What does each mutation do? A minibinder against a bacterial VCBS repeat-containing protein

The target is a VCBS repeat-containing protein from Pseudoalteromonas rubra, possibly one domain of it: MHAADFYQNGVAQLLLPTTELYSTSLAVMDIKTETVSYQLNIDSDATLKRVTGADANGDNIPDAIYSTSRGVEFVDVYNESLIASYNTSSYNLSDFSAHYDESLNLAVAEDTLKLLKSNGNNFEQLSFVDQSCNRIAFFNYDQDPEQELLCLQVSEHYYQVHTATIYIYEIVNNVLQQVHQRSLNMQVKDIVVSPTRTTSQELILVTQNGNSHWDSEVSSRIFYTDSKGNPLWASPALPGVVSDNAIKARQDSKGKLNLLLSTSAAMYQIH
The starting binder, a 72-residue minibinder and the first baseline: MISAFRARDGPDLALNRFIADVVFPQYGEGFTQEDFDRMADAYRAVRPDGGLLTADEHRRFLRLALGDDFRR

This is the structural model for those sequences.
């Protein structure tokens, strides 16, 4: 689910996954009035994956953004209209990232890493790389004003051999070009881009030590890195198994980084 | 500084998701154990057996968890 001021009325609304019979929908519910003002139906053969919100058409009004097993949808809640839709051919959408800059830019991680741009209500593929990614994000890698694309690839083995690799792609004439690679000998469960800088953004990695199958001593750690994945800070060991999509990052009213990590043992706030 | 918030009746992934997706972005500054406990109690009152909430259950949860001064 996600919360934003979709109507620009100073009140947040919720994008709520709801189930009626055997269908899934996204309800737009006003937090204050508790009324459903809009509903997005999910096809009966699709599985809802991620729900978020950001400006997707340049009007500075948050739009509904959600992924399913069939692709990524961008909907103007204010006008109740489709902005754009991406349909995946692979059924294995691992992640997506989007930002608006004169047009809607979309990156998707599926069988390959793809860069796309909106063209009407559809997307035109600009580039692809034969690269699998578990997590992707647009971010500012360097001092250049143009955004780069982060890719986290993880590998898991029966015998506790966990590897993670950070790949960074520059966009040159609408083509993805690898400019950085860093291997980590860690079980990385998630990665997010720090919101506290506009250039050379820091990365936040969530790691796990131990195997959740039988390990009563399983713990997590949070690492801050520079944009290249070089360590800057590490948390103490935090008891618990990391949940999927468990890390949230925000700036507080003073512009400082504030994190929330969800685990099987507790929720941890770092501030 | 690191604060830890624990449910009295063990972890609840659906409650943790709501706090992460809705509460933390809106009210992350000054979030306390009392705030967590109030939300955990409200969630259990609405859905004692776990699972996805209906729209009506979400309305009841919002009233119990956030009170009459919902946004102040």
């Amino acid at each position: 689910m996600h919360a934003a001021d979709f109507y620009q009325n100073g009140v947040a609304q919720l994008l709520l996954p709801t189930t009626e019979l055997y269908s899934t929908s996204l309800a737009v519910m006003d937090i204050k009035t508790e009324t459903v003002s809009y509903q997005l139906n999910i096809d009966s053969d699709a599985t809802l994956k991620r729900v978020t919100g950001a400006d997707a058409n340049g009007d500075n009004i948050p739009d509904a953004i959600y992924s399913t097993s069939r692709g990524v949808e961008f909907v103007d809640v204010y006008n109740e209209s489709l902005i754009a839709s991406y349909n995946t051919s692979s059924y294995n959408l691992s992640d997506f990232s989007a930002h608006y800059d004169e047009s809607l830019n979309l990156a998707v991680a599926e069988d390959t890493l793809k860069l796309l741009k909106s063209n009407g209500n559809n997307f035109e593929q600009l580039s692809f790389v034969d690269q699998s990614c578990n997590r992707i994000a647009f971010f500012n890698y360097d001092q250049d004003p143009e955004q780069e694309l982060l890719c986290l690839q993880v590998s898991e083995h029966y015998y506790q051999v966990h590897t993670a690799t950070i790949y960074i792609y520059e966009i040159v004439n609408n083509v993805l070009q690898q400019v950085h690679q860093r291997s980590l000998n860690m079980q990385v469960k998630d990665i997010v881009v720090s919101p506290t800088r506009t250039t050379s953004q820091e990365l936040i990695l969530v790691t796990q030590n131990g195997n959740s199958h039988w390990d009563s001593e399983v713990s997590s750690r949070i690492f801050y890195t520079d944009s290249k994945g070089n360590p800057l800070w590490a948390s103490p060991a935090l008891p618990g198994v990391v949940s999927d999509n468990a890390i949230k990052a925000r700036q507080d009213s003073k512009g400082k980084l504030n994190l929330l990590l969800s685990t099987s043992a507790a929720m941890y706030q770092i501030h | 500084m690191i604060s830890a918030f624990r449910a009295r009746d063990g972890p609840d992934l659906a409650l943790n998701r709501f706090i992460a997706d809705v509460v933390f972005p809106q009210y992350g500054e000054g979030f306390t154990q009392e705030d967590f406990d109030r939300m955990a109690d409200a969630y259990r009152a609405v859905r004692p057996d776990g699972g996805l909430l209906t729209a009506d259950e979400h309305r009841r949860f919002l009233r119990l968890a956030l009170g009459d001064d919902f946004r102040r």
Every structure and every outcome here is computed, not measured: a structure prediction model builds each complex, and the effect of a mutation comes from comparing how the modelled interfaces score.

What happens if the binder's first strand takes two mutations at once, M1->K and A4->Y, adding a positive charge at its start and a large aromatic ring further along?

Result: this design ranks worse, so the baseline stays. The binder's M1 packs on the target's H271 and shares a backbone-backbone hydrogen bond with it; K1 keeps only the hydrogen bond. Y4 still packs on the target's Y268 and adds A266, while the binder's R6 lets go of A266. Losing a greasy contact at position 1 may contribute, but the two mutations are not separated.

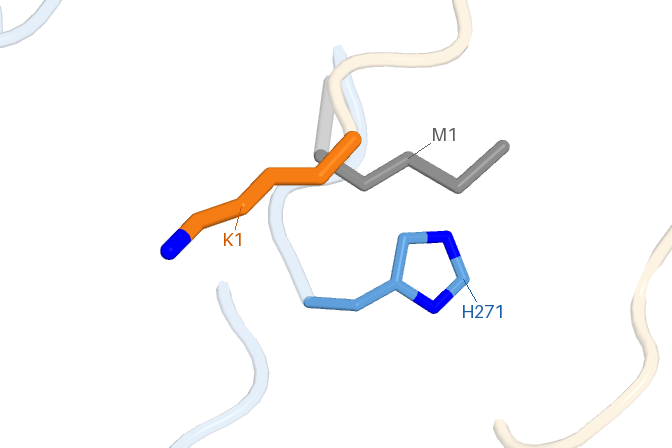
Close-up of M1->K at the target's H271, with the old side chain gray, the new one orange and the target's residues blue. Throughout, dashed lines are the polar contacts of just the one model drawn; only those that persist from model to model count as bonds in the text.

Now G28->V, in the loop after the binder's first helix, together with R59->Q in its third helix. Does the interface accept both?

Result: predicted affinity is lower, and the baseline is kept. G28 offers a backbone hydrogen bond to the target's Q269; V28 loses it and only grazes R250, D252 and S253. Next door, the binder's E29 drops a hydrogen bond to the backbone of S253. Q59 holds the same contacts as R59, with the target's M29 and E34, though it no longer carries a positive charge near E34. The contacts point more towards position 28, but the pair was tested only together.

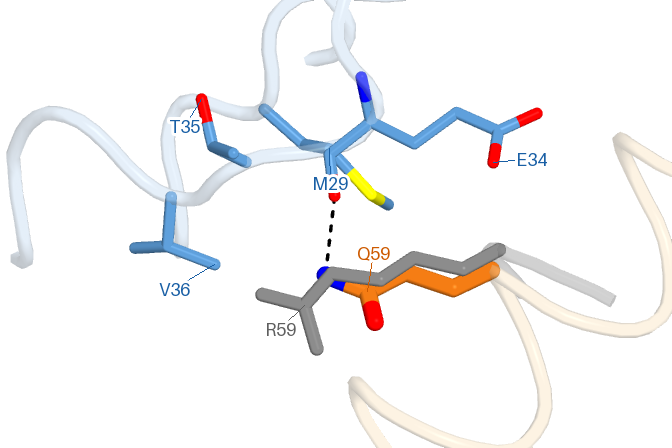
Close-up of R59->Q beside the target's M29, E34, T35 and V36.

The binder's F70 lies in the loop near its end. What does F70->L do, trading an aromatic ring for a smaller greasy side chain?

Result: the mutation is predicted to be tolerated, with no real change in rank, so the baseline stands. F70 packs on the target's I31, and L70 has no lasting contact. Elsewhere the binder's R17 loses a hydrogen bond to the backbone of D244, while H58 picks up the target's M1. The contact with I31 probably contributes little.

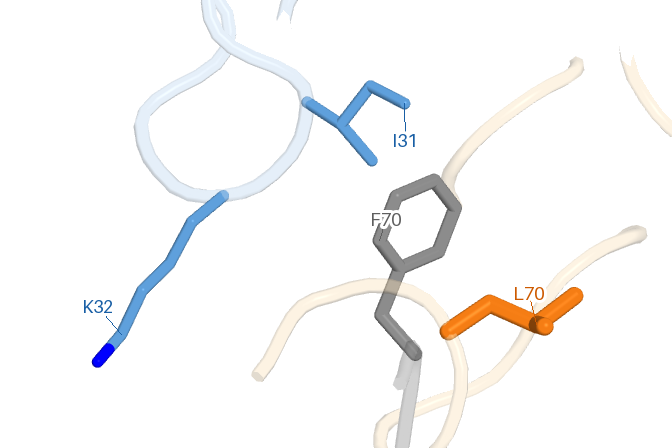
Close-up of F70->L near the target's I31 and K32.

Back in the first strand, F5->I replaces a ring with a branched aliphatic side chain. Is the ring needed?

Result: predicted affinity is about level with the baseline, which does not change. F5 packs on the target's M267 and pairs with it backbone to backbone; I5 keeps the pairing but loses the packing. Binder residues Y27 and G28 gain backbone hydrogen bonds to R250, while R17 loses its bond to the backbone of D244. These gains and losses may roughly cancel.

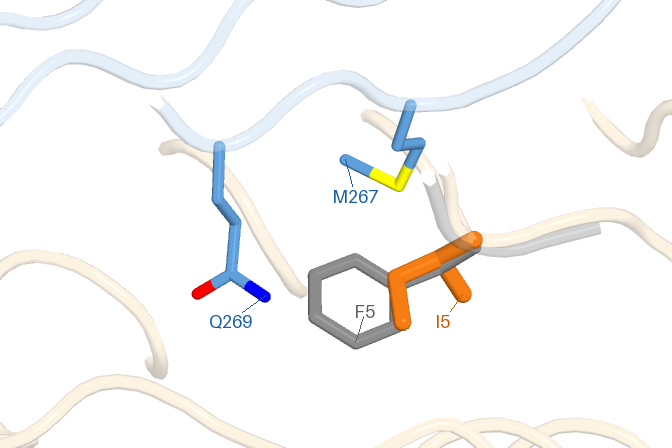
Close-up of F5->I at the target's M267 and Q269.

E29 sits in the loop after the first helix, close to the target's D252. What if E29->F removes the negative charge and puts a large ring there?

Result: the modelled interaction gets weaker, and this design is set aside. E29 packs on D252 and hydrogen-bonds to S253, despite the like charge of D252. F29 turns to N258 and H271 instead, and the neighbouring G28 loses its backbone hydrogen bond to Q269. A bulky, greasy ring is probably a poor match for this polar stretch.

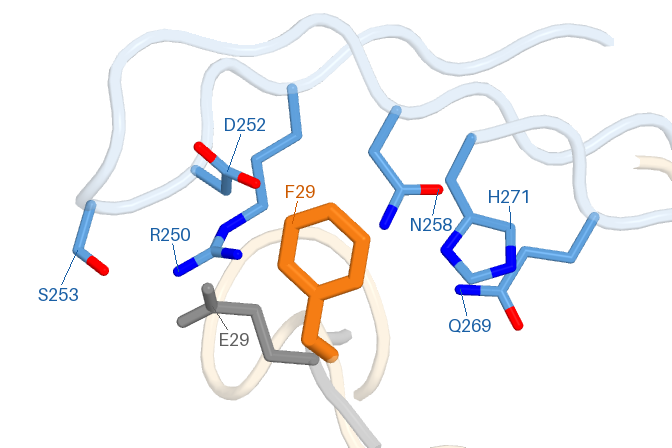
Close-up of E29->F among the target's R250, D252, S253, N258, Q269 and H271.

Consider F5->L in the first strand with R71->L in the tail of the binder. Does a greasier tail make a difference?

Result: hardly any; the pair ranks about the same, and the baseline remains. L5 keeps the backbone pairing with the target's M267 but not the packing. R71 has no steady contact, whereas L71 packs on I31 and K32. Meanwhile the binder's M1 comes away from H271 and I2 from L238, so the new tail contacts come with losses elsewhere.

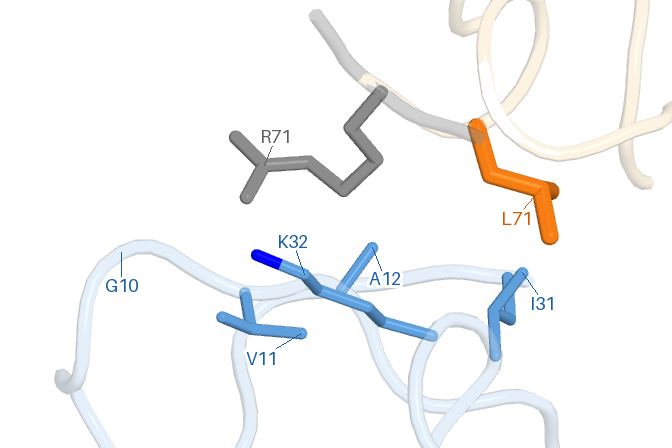
Close-up of R71->L with the target's G10, V11, A12, I31 and K32.

The next design pairs L13->R, near the start of the first helix, with A55->P, at the start of the third. How does it rank?

Result: better than the baseline, and it becomes the new one, carrying both R13 and P55. The contacts do not really explain the gain. L13 only brushes the target's S243, and R13 has no steady contact at all. A55 lightly touches T18, M29 and V36, and P55 packs on T18. The binder's H58 moves from M29 to the target's M1, and L62 loses L14. Neither mutation can be credited alone.

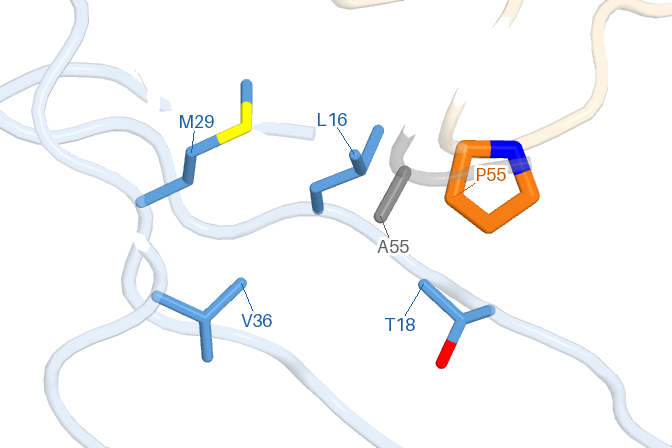
Close-up of A55->P beside the target's L16, T18, M29 and V36.

On that baseline, A20->G trims a side chain in the first helix while L52->R puts a charge in the loop before the third. What follows?

Result: binding is predicted to stay about as it was, so neither mutation is carried forward. A20 packs on the target's K248; G20, with no side chain, merely skims K248, L260 and M267. Position 52 has no steady contact before or after. The binder's D21 gains a hydrogen bond to the backbone of the target's M1, and Y27 a backbone hydrogen bond to R250, which may offset the lost packing.

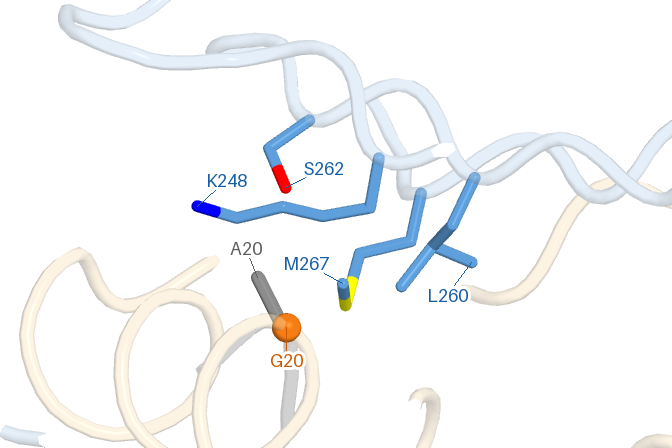
Close-up of A20->G near the target's K248, L260, S262 and M267.

P25 lies near the end of the first helix. What does the single mutation P25->A do?

Result: it is predicted to be strongly advantageous, ranking far better, and the baseline now includes A25. P25 only skims the target's R250, while A25 packs on the target's M1. The whole pose shifts too: the binder's R13 now packs on S264 and hydrogen-bonds to S243 and to the backbone of V242. Some packing by binder residues I2, R6 and P11 is lost. The new polar contacts of R13 plausibly help, though the shift makes it hard to assign the gain to any one contact.

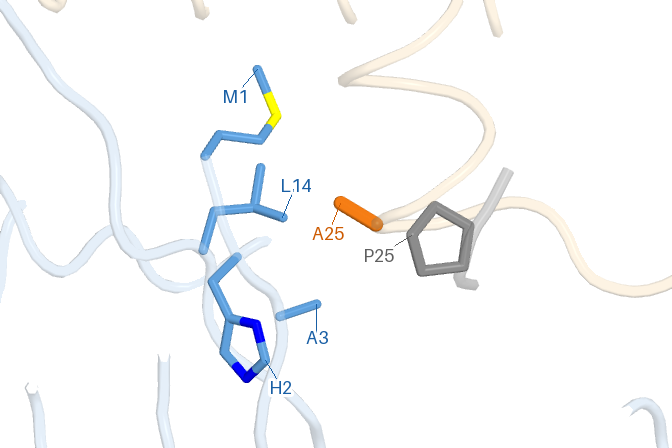
Close-up of P25->A with the target's M1, H2, A3 and L14, the old binder laid onto the new pose.

G30 is in the loop between the first two helices. Does G30->D, which adds a negative charge, matter?

Result: not noticeably; the design ranks level with the baseline, which is unchanged. Neither G30 nor D30 has a steady contact with the target, so a flat outcome is unsurprising.

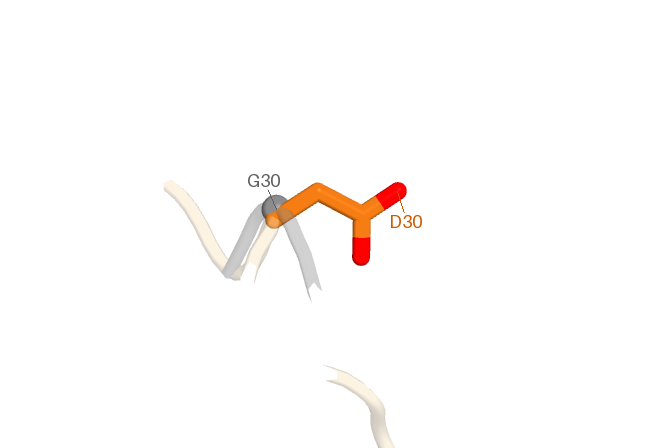
Close-up of G30->D, where no target residue is close enough to be drawn.

At the neighbouring position, E29->D keeps the charge but shortens the side chain. Can the interface absorb that?

Result: the mutation is predicted to be tolerated, with the baseline left in place. E29 packs on the target's D252 and hydrogen-bonds to S253; D29 loses both and simply sits near the like charge of D252. The binder's A25 adds a contact with H2, while V23 loses M267 and R59 loses M29. Position 29 may not depend on those exact hydrogen bonds, as long as it stays polar.

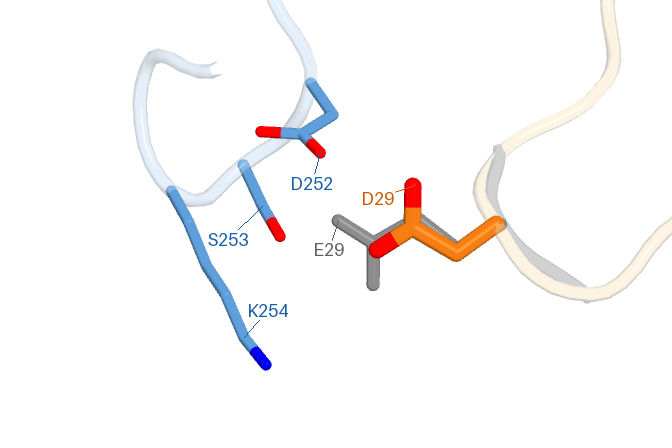
Close-up of E29->D by the target's D252, S253 and K254.

Return to the tail: F70->D swaps a greasy ring for a small, charged side chain. How much does that cost?

Result: about nothing by prediction, and the baseline holds. F70 packs on the target's I31, and D70 has no steady contact. A single greasy contact at the edge seems to carry little weight here.

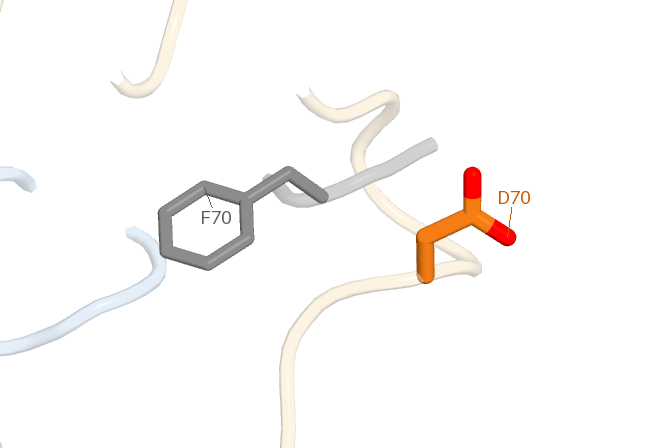
Close-up of F70->D, the old binder laid onto the new pose, with no target residue close enough to be drawn.

What if G30->D is combined with L52->R, one in each of two separate loops?

Result: this design is predicted to bind about as well as the baseline, which is retained. Position 30 is free of target contacts either way. L52 now packs on P17, T18 and T19, and R52 keeps only P17, while the binder's T54 gains E20. The loss of packing at position 52 seems affordable.

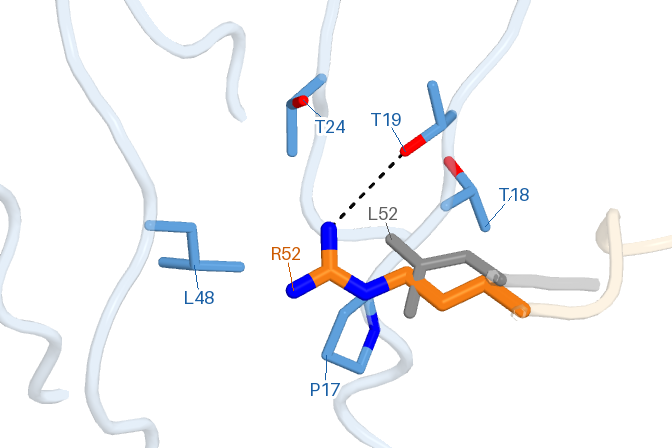
Close-up of L52->R with the target's P17, T18, T19, T24 and L48.

Take A20->V in the first helix with P55->K at the start of the third. Do a larger greasy side chain and a new positive charge add anything?

Result: no clear change in predicted affinity, so the baseline keeps A20 and P55. V20 holds on to M267 and adds K248 and S262. K55 still packs on T18 and forms a salt bridge with the target's E20 and a hydrogen bond to Q39. The binder's F24 loses A249. The contacts look richer, yet the rank does not follow, and they do not say why.

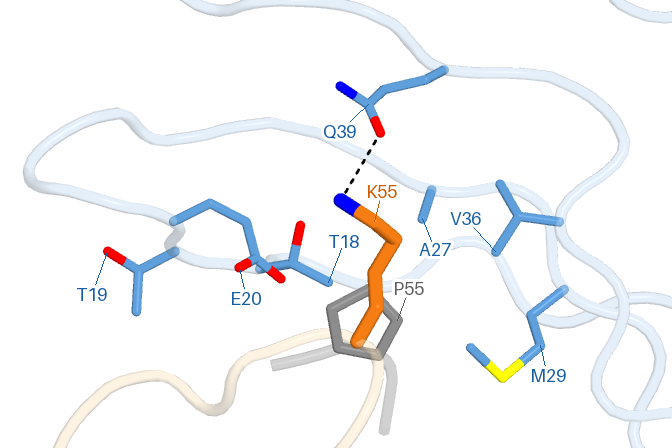
Close-up of P55->K among the target's T18, T19, E20, A27, M29, V36 and Q39.

Two neighbours in the loop before the third helix change together: L52->R and L53->Q. Can this loop go polar?

Result: yes, as far as the model can tell; the pair ranks about the same and the baseline stays. R52 packs only on T19, where L52 also covers P17 and T18. L53 shares a backbone-backbone hydrogen bond with T19, which Q53 loses. The binder's R63 also stops packing on E34. This loop may contribute only modestly.

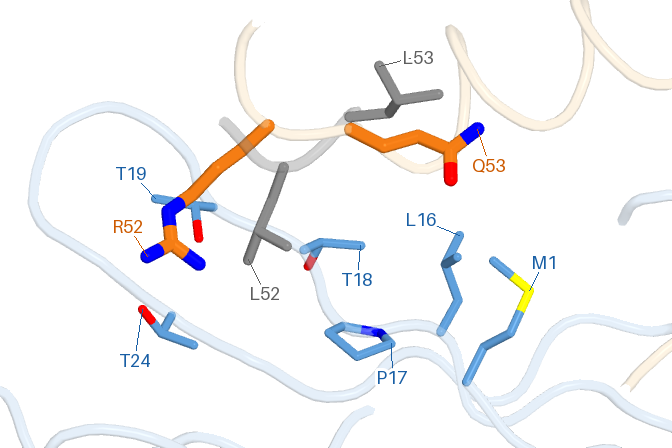
Close-up of L52->R and L53->Q near the target's M1, L16, P17, T18, T19 and T24.

F70->Y keeps the ring in the tail and adds a hydroxyl group. Does the extra polar group pay off?

Result: no visible benefit or harm is predicted, and the baseline is not replaced. Y70 keeps F70's packing on the target's I31 and adds both packing and a hydrogen bond with E34. Even so the rank is flat, which fits a position of small influence.

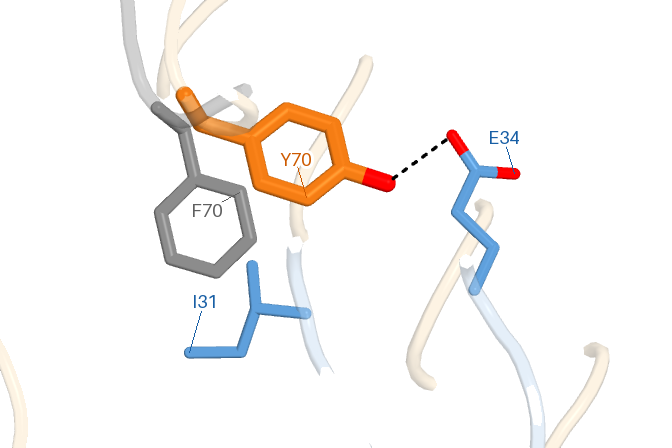
Close-up of F70->Y at the target's I31 and E34.

Finally, R13->P and R17->P, both in the first helix, each remove a positive charge. What becomes of the interface?

Result: the double mutation is predicted to be severely damaging, ranking far worse, and it is rejected. R13 packs on V241, S243 and S264 and hydrogen-bonds to S243 and to the backbone of V242; P13 has no steady contact. R17 hydrogen-bonds to the backbone of D244; P17 barely reaches S243 and S262. Proline's side chain cannot hydrogen-bond, which probably explains part of the drop, but the two positions are not separated.

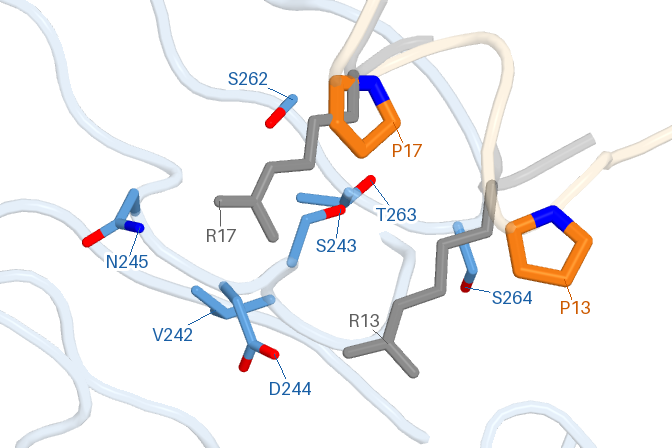
Close-up of R13->P and R17->P beside the target's V242, S243, D244, N245, S262, T263 and S264.

The overall best is therefore the baseline with L13->R, A55->P and P25->A, predicted to rank far better than the starting binder: MISAFRARDGPDRALNRFIADVVFAQYGEGFTQEDFDRMADAYRAVRPDGGLLTPDEHRRFLRLALGDDFRR

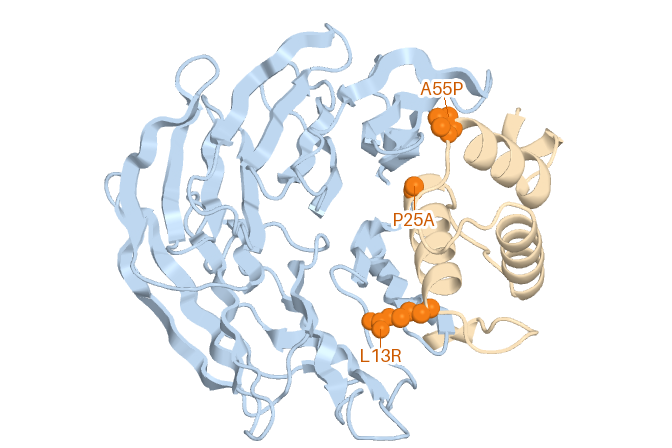
The whole final complex, with the target pale blue, the binder pale orange and the side chains that differ from the start as orange spheres.

What does this target want from a binder? The predictions favor a first strand that pairs, through the backbone of binder residues 1, 3 and 5, with the target's H271, Q269 and M267. At position 5 the side chain can apparently be aromatic or aliphatic. In the first helix, they favor arginines at 13 and 17 to reach the polar stretch from V242 to D244, and a small alanine at 25, the clearest single gain. D21, in a salt bridge with the target's K248, and F24, packed around K248 to R250, also look important, though neither was mutated. In the third helix, R59 and R63 suit the negative charge of the target's E34; R63 was never varied, and R59 only alongside G28.

Positions 20, 30, 52, 53 and 70 look forgiving, so contacts gained there may add little. The things to avoid are prolines at 13 and 17 together and a large greasy ring at 29, where glutamate and aspartate rank alike. More tentatively, keep M1 with A4, and G28 with R59, since each pair was changed only jointly.